# Side-chain replacements in a minibinder against ribosomal protein bL21

The target was the bacterial large ribosomal subunit protein bL21.

Target sequence: MFAIIETGGKQYKVSPDDKVKVGKLGPKEGFEVGHQVVMDKVLAISDDNKVTVGTPYVSGATVKVQVLSNGRTKKIEIFKMKPRKAHRKHGTHRQGFTIIKVDEIVGGSNGA

Starting minibinder sequence: SNESPAASIRRGLREERRVRRYARAGRVDDALRVFNAFARRFEKEPNGPESDAHVRIMVRMLRAIRAARAQ

Predicted complex (target, then binder):
């Protein structure tokens, strides 16, 4: 069983008990470890050869997750080439991420 | 699978083109059949770079199917 979810403008294949690195969730400081998040943008669910496809989201479907950790990627500083001519992307750029544990995939009824 | 990663991705891209052709023709059920077969093939695939490539293919298939249903 798996679902395809959308969060932070990106899509992820998730199954129960998976640990998944997603774009940063929650406020600037992130959610505390153990915080439960309910993902409601479920694009599709596959269960035992039955696939439910959303329009665009599967009505009534959610994926329940918990926060395991928060972090930021490390970026090597971009090497300057011609400082007089181009004010290039000199600054350090670090993307925030959240590691989640997938607890449960809920819903995906074909019925109205 | 017995396929190399590159061969698997090429096959997936061909299946995506089939989904797009069916969707443009208004043949939503045929597009769904191709998507369902593709999704089942990778249901238990562990996360990683190859899995990410297959997920991107699935998402593009879903977008085409969604667009066809909205017509």
């Amino acid at each position: 069983m798996f679902a395809i979810i959308e969060t932070g403008g990106k899509q992820y294949k998730v199954s129960p008990d998976d640990k998944v690195k997603v774009g940063k969730l929650g406020p600037k400081e992130g959610f505390e470890v153990g915080h439960q998040v309910v993902m409601d943008k479920v694009l599709a669910i596959s269960d035992d050869n039955k696939v439910t496809v959303g329009t665009p989201y599967v009505s009534g479907a959610t994926v329940k997750v918990q926060v395991l950790s928060n972090g930021r990627t490390k970026k090597i500083e971009i090497f300057k080439m011609k400082p007089r001519k181009a004010h290039r992307k000199h600054g350090t750029h670090r993307q925030g991420f959240t590691i989640i544990k997938v607890d449960e995939i809920v819903g995906g009824s074909n019925g109205a | 699978s017995n396929e190399s990663p590159a061969a698997s991705i090429r096959r997936g891209l061909r299946e995506e083109r089939r989904v797009r052709r069916y969707a443009r023709a208004g043949r939503v059920d045929d597009a769904l059949r191709v998507f369902n077969a593709f999704a089942r093939r990778f249901e238990k695939e562990p996360n990683g770079p190859e899995s990410d490539a297959h997920v991107r293919i699935m998402v593009r298939m879903l977008r085409a199917i969604r667009a066809a249903r909205a017509q």

All structures were predicted, and every judgement of binding was computed from them rather than measured.

## 1. L32F

The L32F variant was predicted to bind less tightly than the template, meaning the best design so far, here the starting sequence. Leu32, in binder helix 2, only grazed target Val53, whereas phenylalanine rested against both Val51 and Val53. The added hydrophobic contact brought no benefit and did not explain the decline.

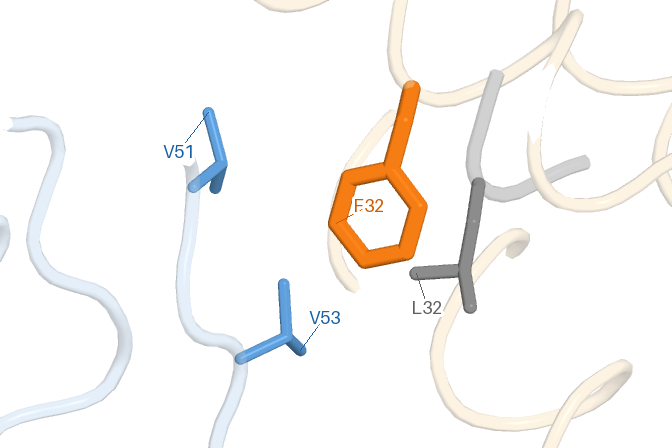
L32F beside Val51 and Val53, with the old side chain in gray, the new one in orange and the target residues in blue. These views use one predicted model apiece and draw its polar contacts as dashes; the discussion ignores those that don't recur across predictions.

## 2. E45M/R63H

The modelled interface of E45M/R63H was far better than that of the template. In the binder loop between helices 2 and 3, Glu45 had made no stable contact, but Met45 formed a hydrogen bond through its backbone to target Lys13. Position 63, in helix 3, had no lasting partner before or after.

Nearby, binder Phe42 gained packing against target Phe2 and Lys13, and binder Glu43 against target Met1, while binder Asn36 left target Val51. The end of helix 2 may have settled more closely onto the target, although neither replacement was tested alone. Both were carried forward in the new template.

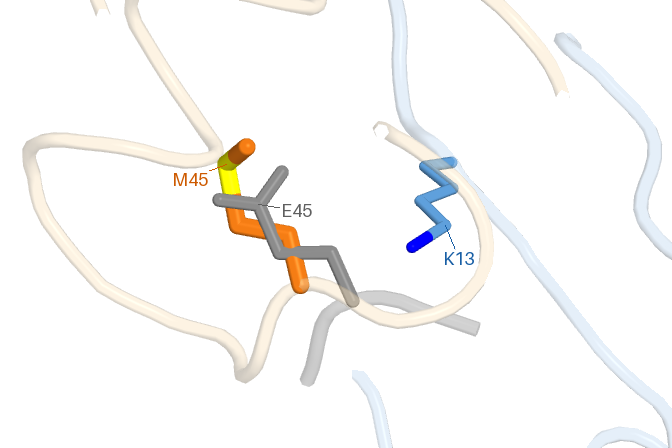
E45M shown with target Lys13.

## 3. V55K

V55K was classed as strongly lowering the predicted affinity. Val55, in binder helix 3, had lain against the target strand formed by Gln11, Tyr12 and Lys13. Lysine exchanged this packing for a hydrogen bond to the Gln11 backbone. A long, positively charged side chain probably suited this site poorly, particularly next to the target's own lysine.

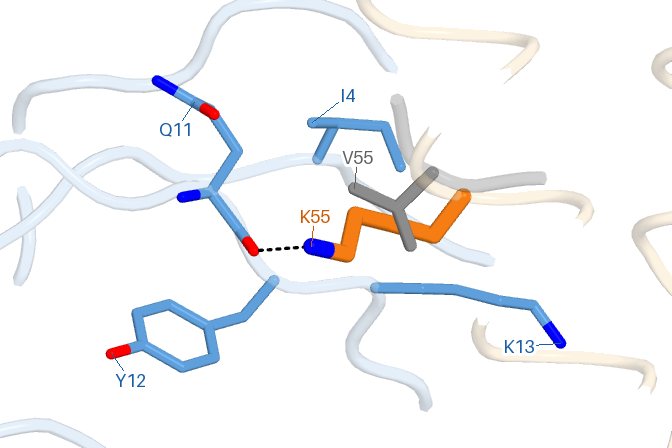
V55K among target Ile4, Gln11, Tyr12 and Lys13.

## 4. E43M/N47W

The binder bearing E43M/N47W was expected to engage the target far less tightly than the template did. Glu43, in binder helix 2, had packed against target Met1 and Phe2, hydrogen-bonded to the Met1 backbone and used its own backbone to bond to Lys13. Binder loop residue Asn47 had only brushed target Lys19. The variant could not be placed reliably on the target, so its contacts were unknown, and the loss could not be assigned to either replacement.

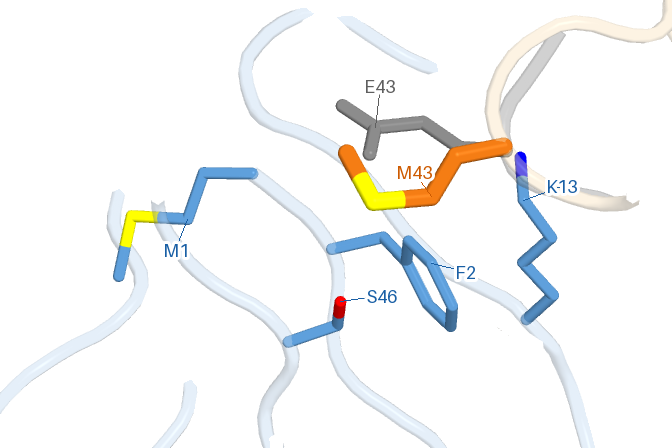
E43M with target Met1, Phe2, Lys13 and Ser46.

## 5. M45L/L62H

Predicted binding after M45L/L62H was much weaker. Leu62, in binder helix 3, had occupied a hydrophobic patch made of target Leu43, Ala44 and Val53. Histidine packed against Leu43, Val53 and Pro56 and hydrogen-bonded to the backbones of Leu43, Gly54 and Pro56. In the binder loop, Leu45 lacked the backbone bond to target Lys13.

Binder Arg40 and Arg66 also lost their packing against target Asn49 and Gly54, respectively. Histidine may have competed with Arg66, which bonded to the same three backbones in the template, but its effect was not separated from that of the loop replacement.

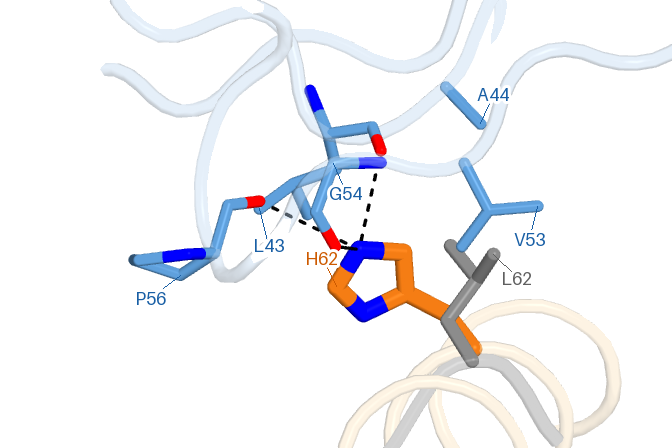
L62H with target Leu43, Ala44, Val53, Gly54 and Pro56.

## 6. E43A

The E43A variant was predicted to bind about as tightly as the template, which was retained. Alanine at this helix 2 position still touched target Phe2 but gave up the packing against Met1 and the hydrogen bonds to Met1 and Lys13. These interactions of glutamate therefore appeared dispensable, at least when a small residue took its place.

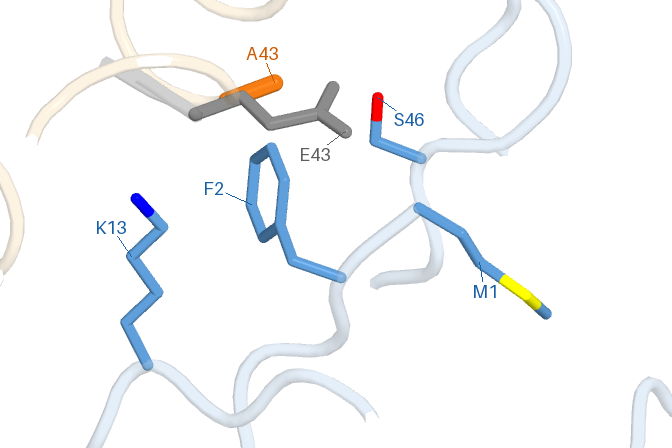
E43A near target Met1, Phe2, Lys13 and Ser46.

## 7. L13R

For L13R, the computed interface was worse than the template's. Position 13 lay in binder helix 1, where neither leucine nor arginine made a persistent contact with the target. The contacts thus offered no explanation, although a charge in place of a hydrophobic residue might have disturbed the packing of the binder's own helices.

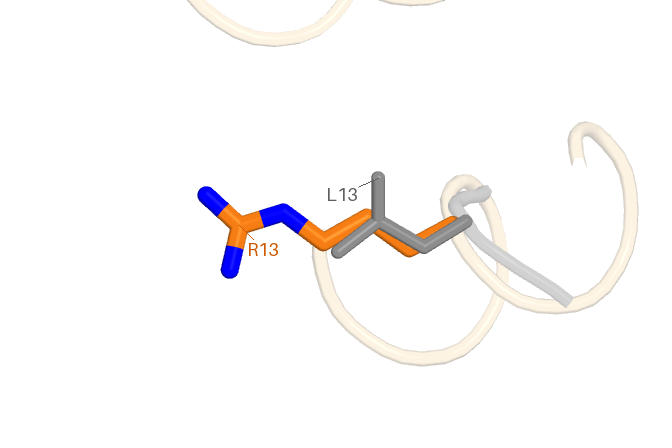
L13R, with no target residue near enough to be drawn.

## 8. E43L

E43L emerged from the predictions as strongly affinity-lowering. Like alanine, leucine at this helix 2 position kept only the contact with target Phe2. Since alanine had been tolerated, the missing hydrogen bonds could not by themselves account for the result. The bulkier, branched hydrophobic side chain was perhaps harder to accommodate at the end of the helix.

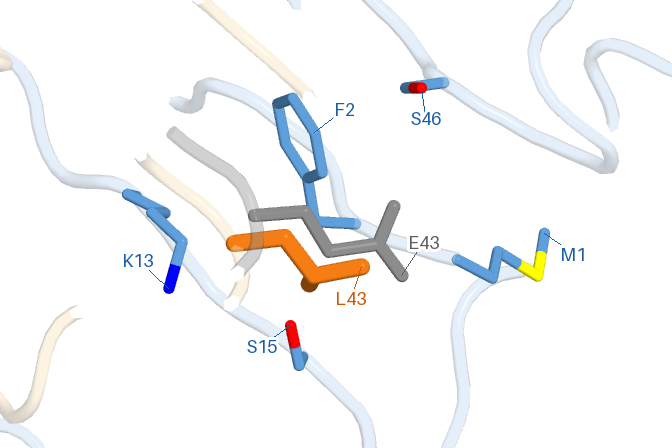
E43L with target Met1, Phe2, Lys13, Ser15 and Ser46.

## 9. N47M/R66V

With N47M/R66V, the binder was modelled as holding the target far less tightly than the template did. Arg66, in binder helix 3, had hydrogen-bonded to the backbones of target Leu43, Gly54 and Pro56 and lain against the last two. Valine, whose side chain cannot donate hydrogen bonds, contacted only Thr55. Binder loop position 47 shifted its glancing contact from target Lys19 to Lys13.

Elsewhere, binder Asn36 regained target Val51 and binder Arg40 lost target Asn49. Removal of the Arg66 bonds plausibly contributed to the decline, though the paired replacements left this uncertain.

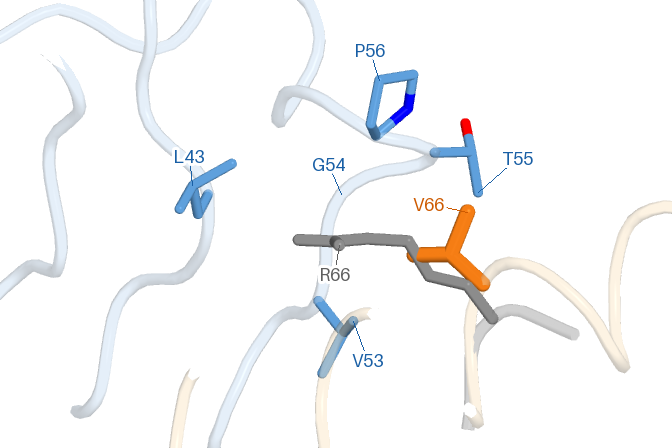
R66V beside target Leu43 and the stretch from Val53 to Pro56.

## 10. R69L

Computed binding after R69L was much weaker. Arg69, late in binder helix 3, had only skimmed target Val53, and leucine made similarly marginal contact with Val53 and Thr55. Binder Asn36 and Ile65 gained packing against target Val51 and Val53, respectively, while binder Arg66 lost its packing against target Gly54. These modest shifts did not readily explain so large an effect.

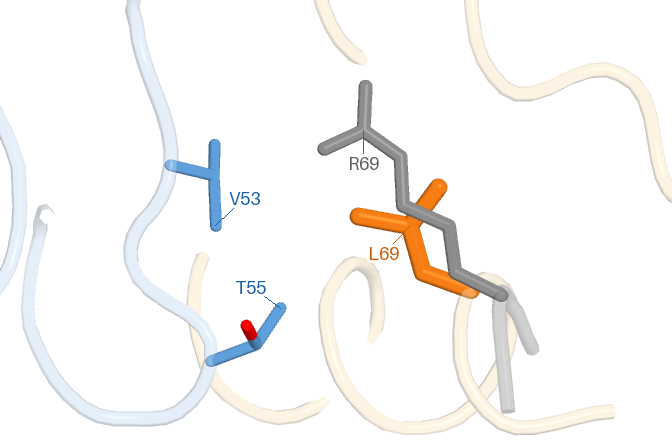
R69L next to target Val53 and Thr55.

## 11. R66L

The R66L variant was expected to bind less tightly than the template. Leucine at this helix 3 position rested on target Thr55 and Pro56, but the hydrogen bonds to the backbones of Leu43, Gly54 and Pro56 were gone. As a single replacement, it gave more direct evidence that this target loop favored a long hydrogen-bond donor over hydrophobic contact alone.

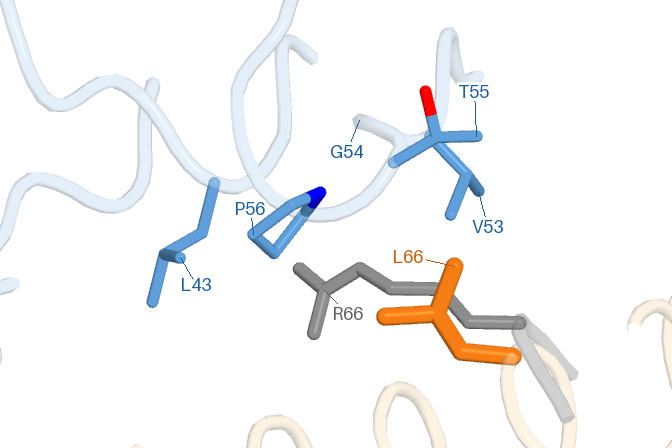
R66L with target Leu43, Val53, Gly54, Thr55 and Pro56.

## 12. F35L

The predicted interface of F35L was better than that of the template. In binder helix 2, both phenylalanine and leucine sat against target Val51. With leucine, binder Asn36 gained a hydrogen bond to the Val51 backbone and binder Met58 came to pack against the same valine, although binder Glu43 lost its packing against target Met1. The smaller side chain may have let its neighbours approach the target strand more closely. F35L joined E45M/R63H in the template.

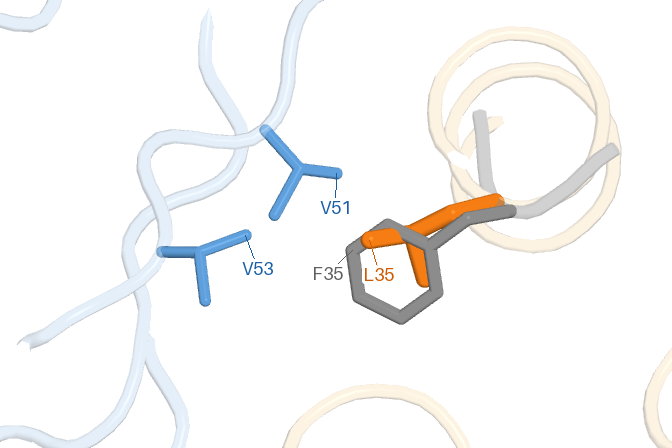
F35L beside target Val51 and Val53.

## 13. I65V

I65V was classed as preserving the predicted affinity and was not adopted. Ile65, in binder helix 3, had scarcely reached target Val53, whereas the shorter valine packed against it. Binder Glu43 also recovered its packing against target Met1. The position seemed to accept either of these similar, branched side chains.

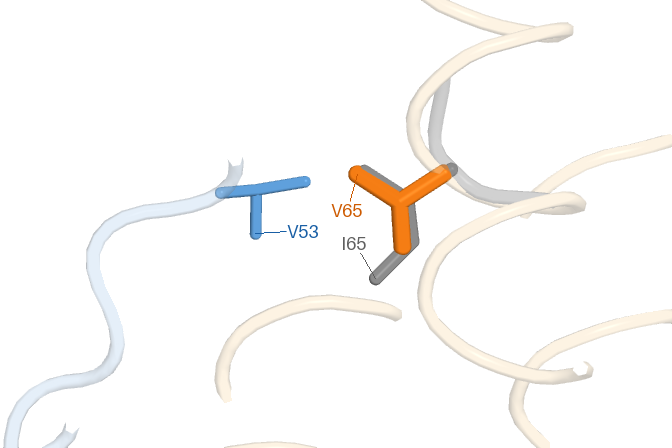
I65V shown with target Val53.

## 14. A39L/R69E

The binder carrying A39L/R69E was predicted to engage the target far less tightly than the template did. Ala39, in binder helix 2, had contacted target Phe2, and leucine extended to Val51 as well. In helix 3, Glu69 lacked the arginine's slight contact with target Val53.

Binder Asn36 and Met58 lost the interactions with target Val51 that had accompanied F35L, and binder Arg40 parted from target Asn49. Leu39 may have crowded this region, but replacing Arg69 alone had already been costly, so either change could have been responsible.

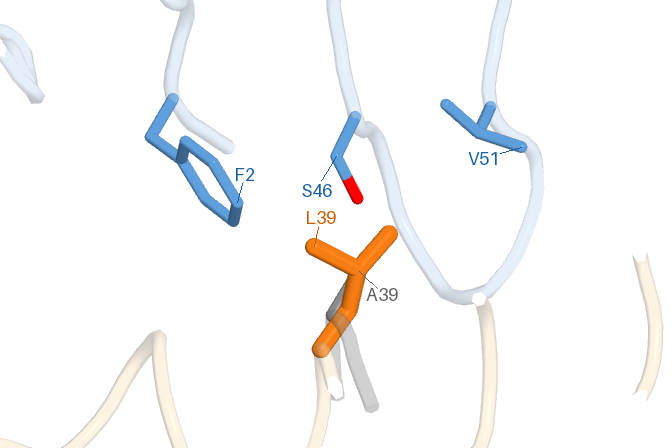
A39L among target Phe2, Ser46 and Val51.

## 15. S51D

Modelled binding after S51D was about the same, and the template was kept. Ser51, early in binder helix 3, had lightly touched target Lys13. Aspartate found no stable partner, despite carrying the opposite charge to that lysine. Binder Glu43 regained packing against target Met1, while the backbones of binder Glu43 and Met45 lost their bonds to target Lys13, suggesting that those bonds were not essential.

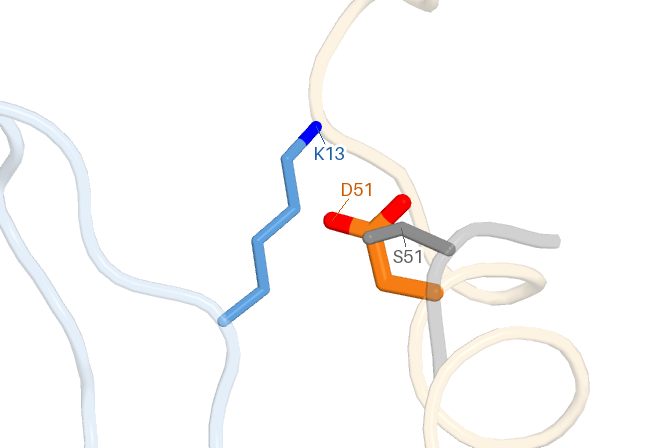
S51D shown with target Lys13.

## 16. S51T/V59Y

The S51T/V59Y variant was computed to bind about as tightly as the template and was not carried forward. Both replacements lay in binder helix 3. Thr51 made fuller contact with target Lys13 than serine had, and Tyr59 kept valine's contact with target Gln11 while also reaching Leu43.

Binder Asn47 gained a hydrogen bond to target Asp18, and binder Glu43 packed against target Met1 but lost its bond to Lys13. Binder Leu62 no longer met target Leu43, so gains and losses may have cancelled.

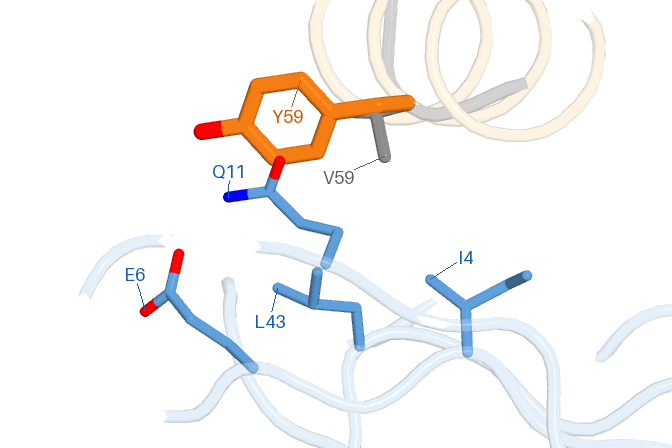
V59Y with target Ile4, Glu6, Gln11 and Leu43.

## 17. R40K/L62V

The modelled interface of R40K/L62V was roughly equal to that of the template, which stayed in place. Lys40, in binder helix 2, preserved arginine's contact with target Asn49. Val62, in helix 3, retained target Val53 but no longer reached Leu43 or Ala44. New packing of binder Asn36, Ile65 and Arg66 against target Lys50, Val53 and Thr55, respectively, may have compensated for the shorter side chain.

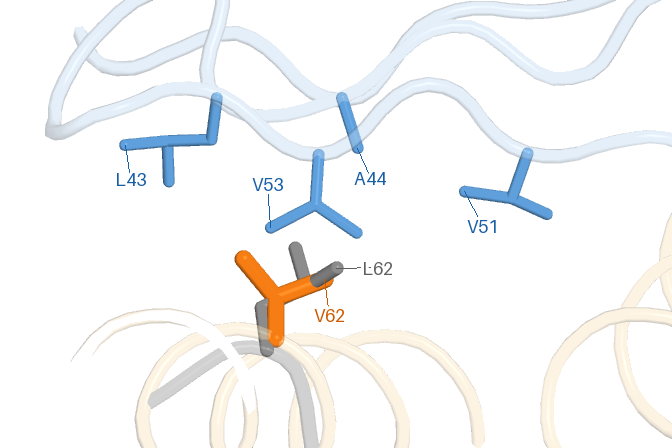
L62V among target Leu43, Ala44, Val51 and Val53.

## 18. R40K/V55L

R40K/V55L was predicted to be affinity-preserving and did not displace the template. In binder helix 2, Lys40 again lay against target Asn49. In helix 3, Leu55 kept valine's contact with target Tyr12 and traded Gln11 and Lys13 for Ile4. Set beside V55K, this suggested that the site could take a somewhat larger side chain provided it remained hydrophobic.

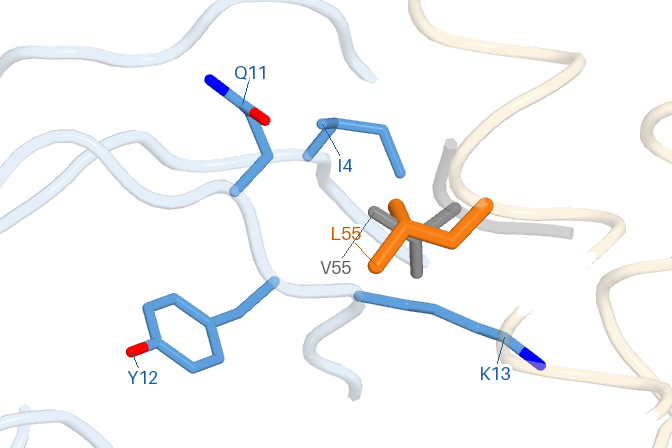
V55L with target Ile4, Gln11, Tyr12 and Lys13.

## The final design and the preferences of the target

The best design combined F35L/E45M/R63H. Its predicted binding was far better than that of the starting sequence, and its interface was modelled with confidence.

Final sequence: SNESPAASIRRGLREERRVRRYARAGRVDDALRVLNAFARRFEKMPNGPESDAHVRIMVRMLHAIRAARAQ

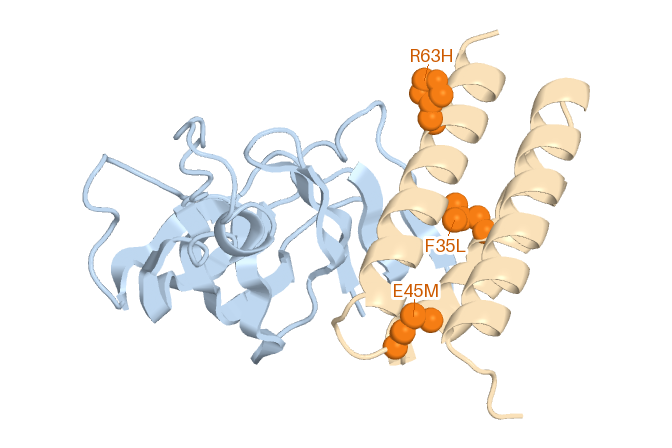
The whole final complex, with the target in pale blue, the binder in pale orange and the side chains that differ from the start as orange spheres.

The predictions favored a largely hydrophobic face on binder helices 2 and 3, laid across the target strands. In helix 2, Leu35 and Asn36 met target Val51, Ala39 and Phe42 met target Phe2, and Arg40 met target Asn49, while the backbones of Phe42, Glu43 and loop residue Met45 bonded to target Lys13. In helix 3, Val55 and Val59 covered the target strand from Gln11 to Lys13, Met58 bridged target Phe2, Ile4 and Val51, Leu62 filled the patch at target Leu43, Ala44 and Val53, and Arg66 lay against target Gly54 and Pro56.

Moderately sized aliphatic side chains were preferred: leucine over phenylalanine at binder positions 32 and 35, and valine or leucine at 55 and 62, where the alternatives were tested only alongside R40K. The predictions also favored Met45 with His63, assessed only as a pair, glutamate or alanine at 43, and arginine at 66 and 69. They argued against lysine at 55, leucine at 43, 66 or 69, and arginine at 13, and less certainly against leucine at 39 and histidine at 62. Extra bulk or additional contacts did not in themselves improve predicted binding.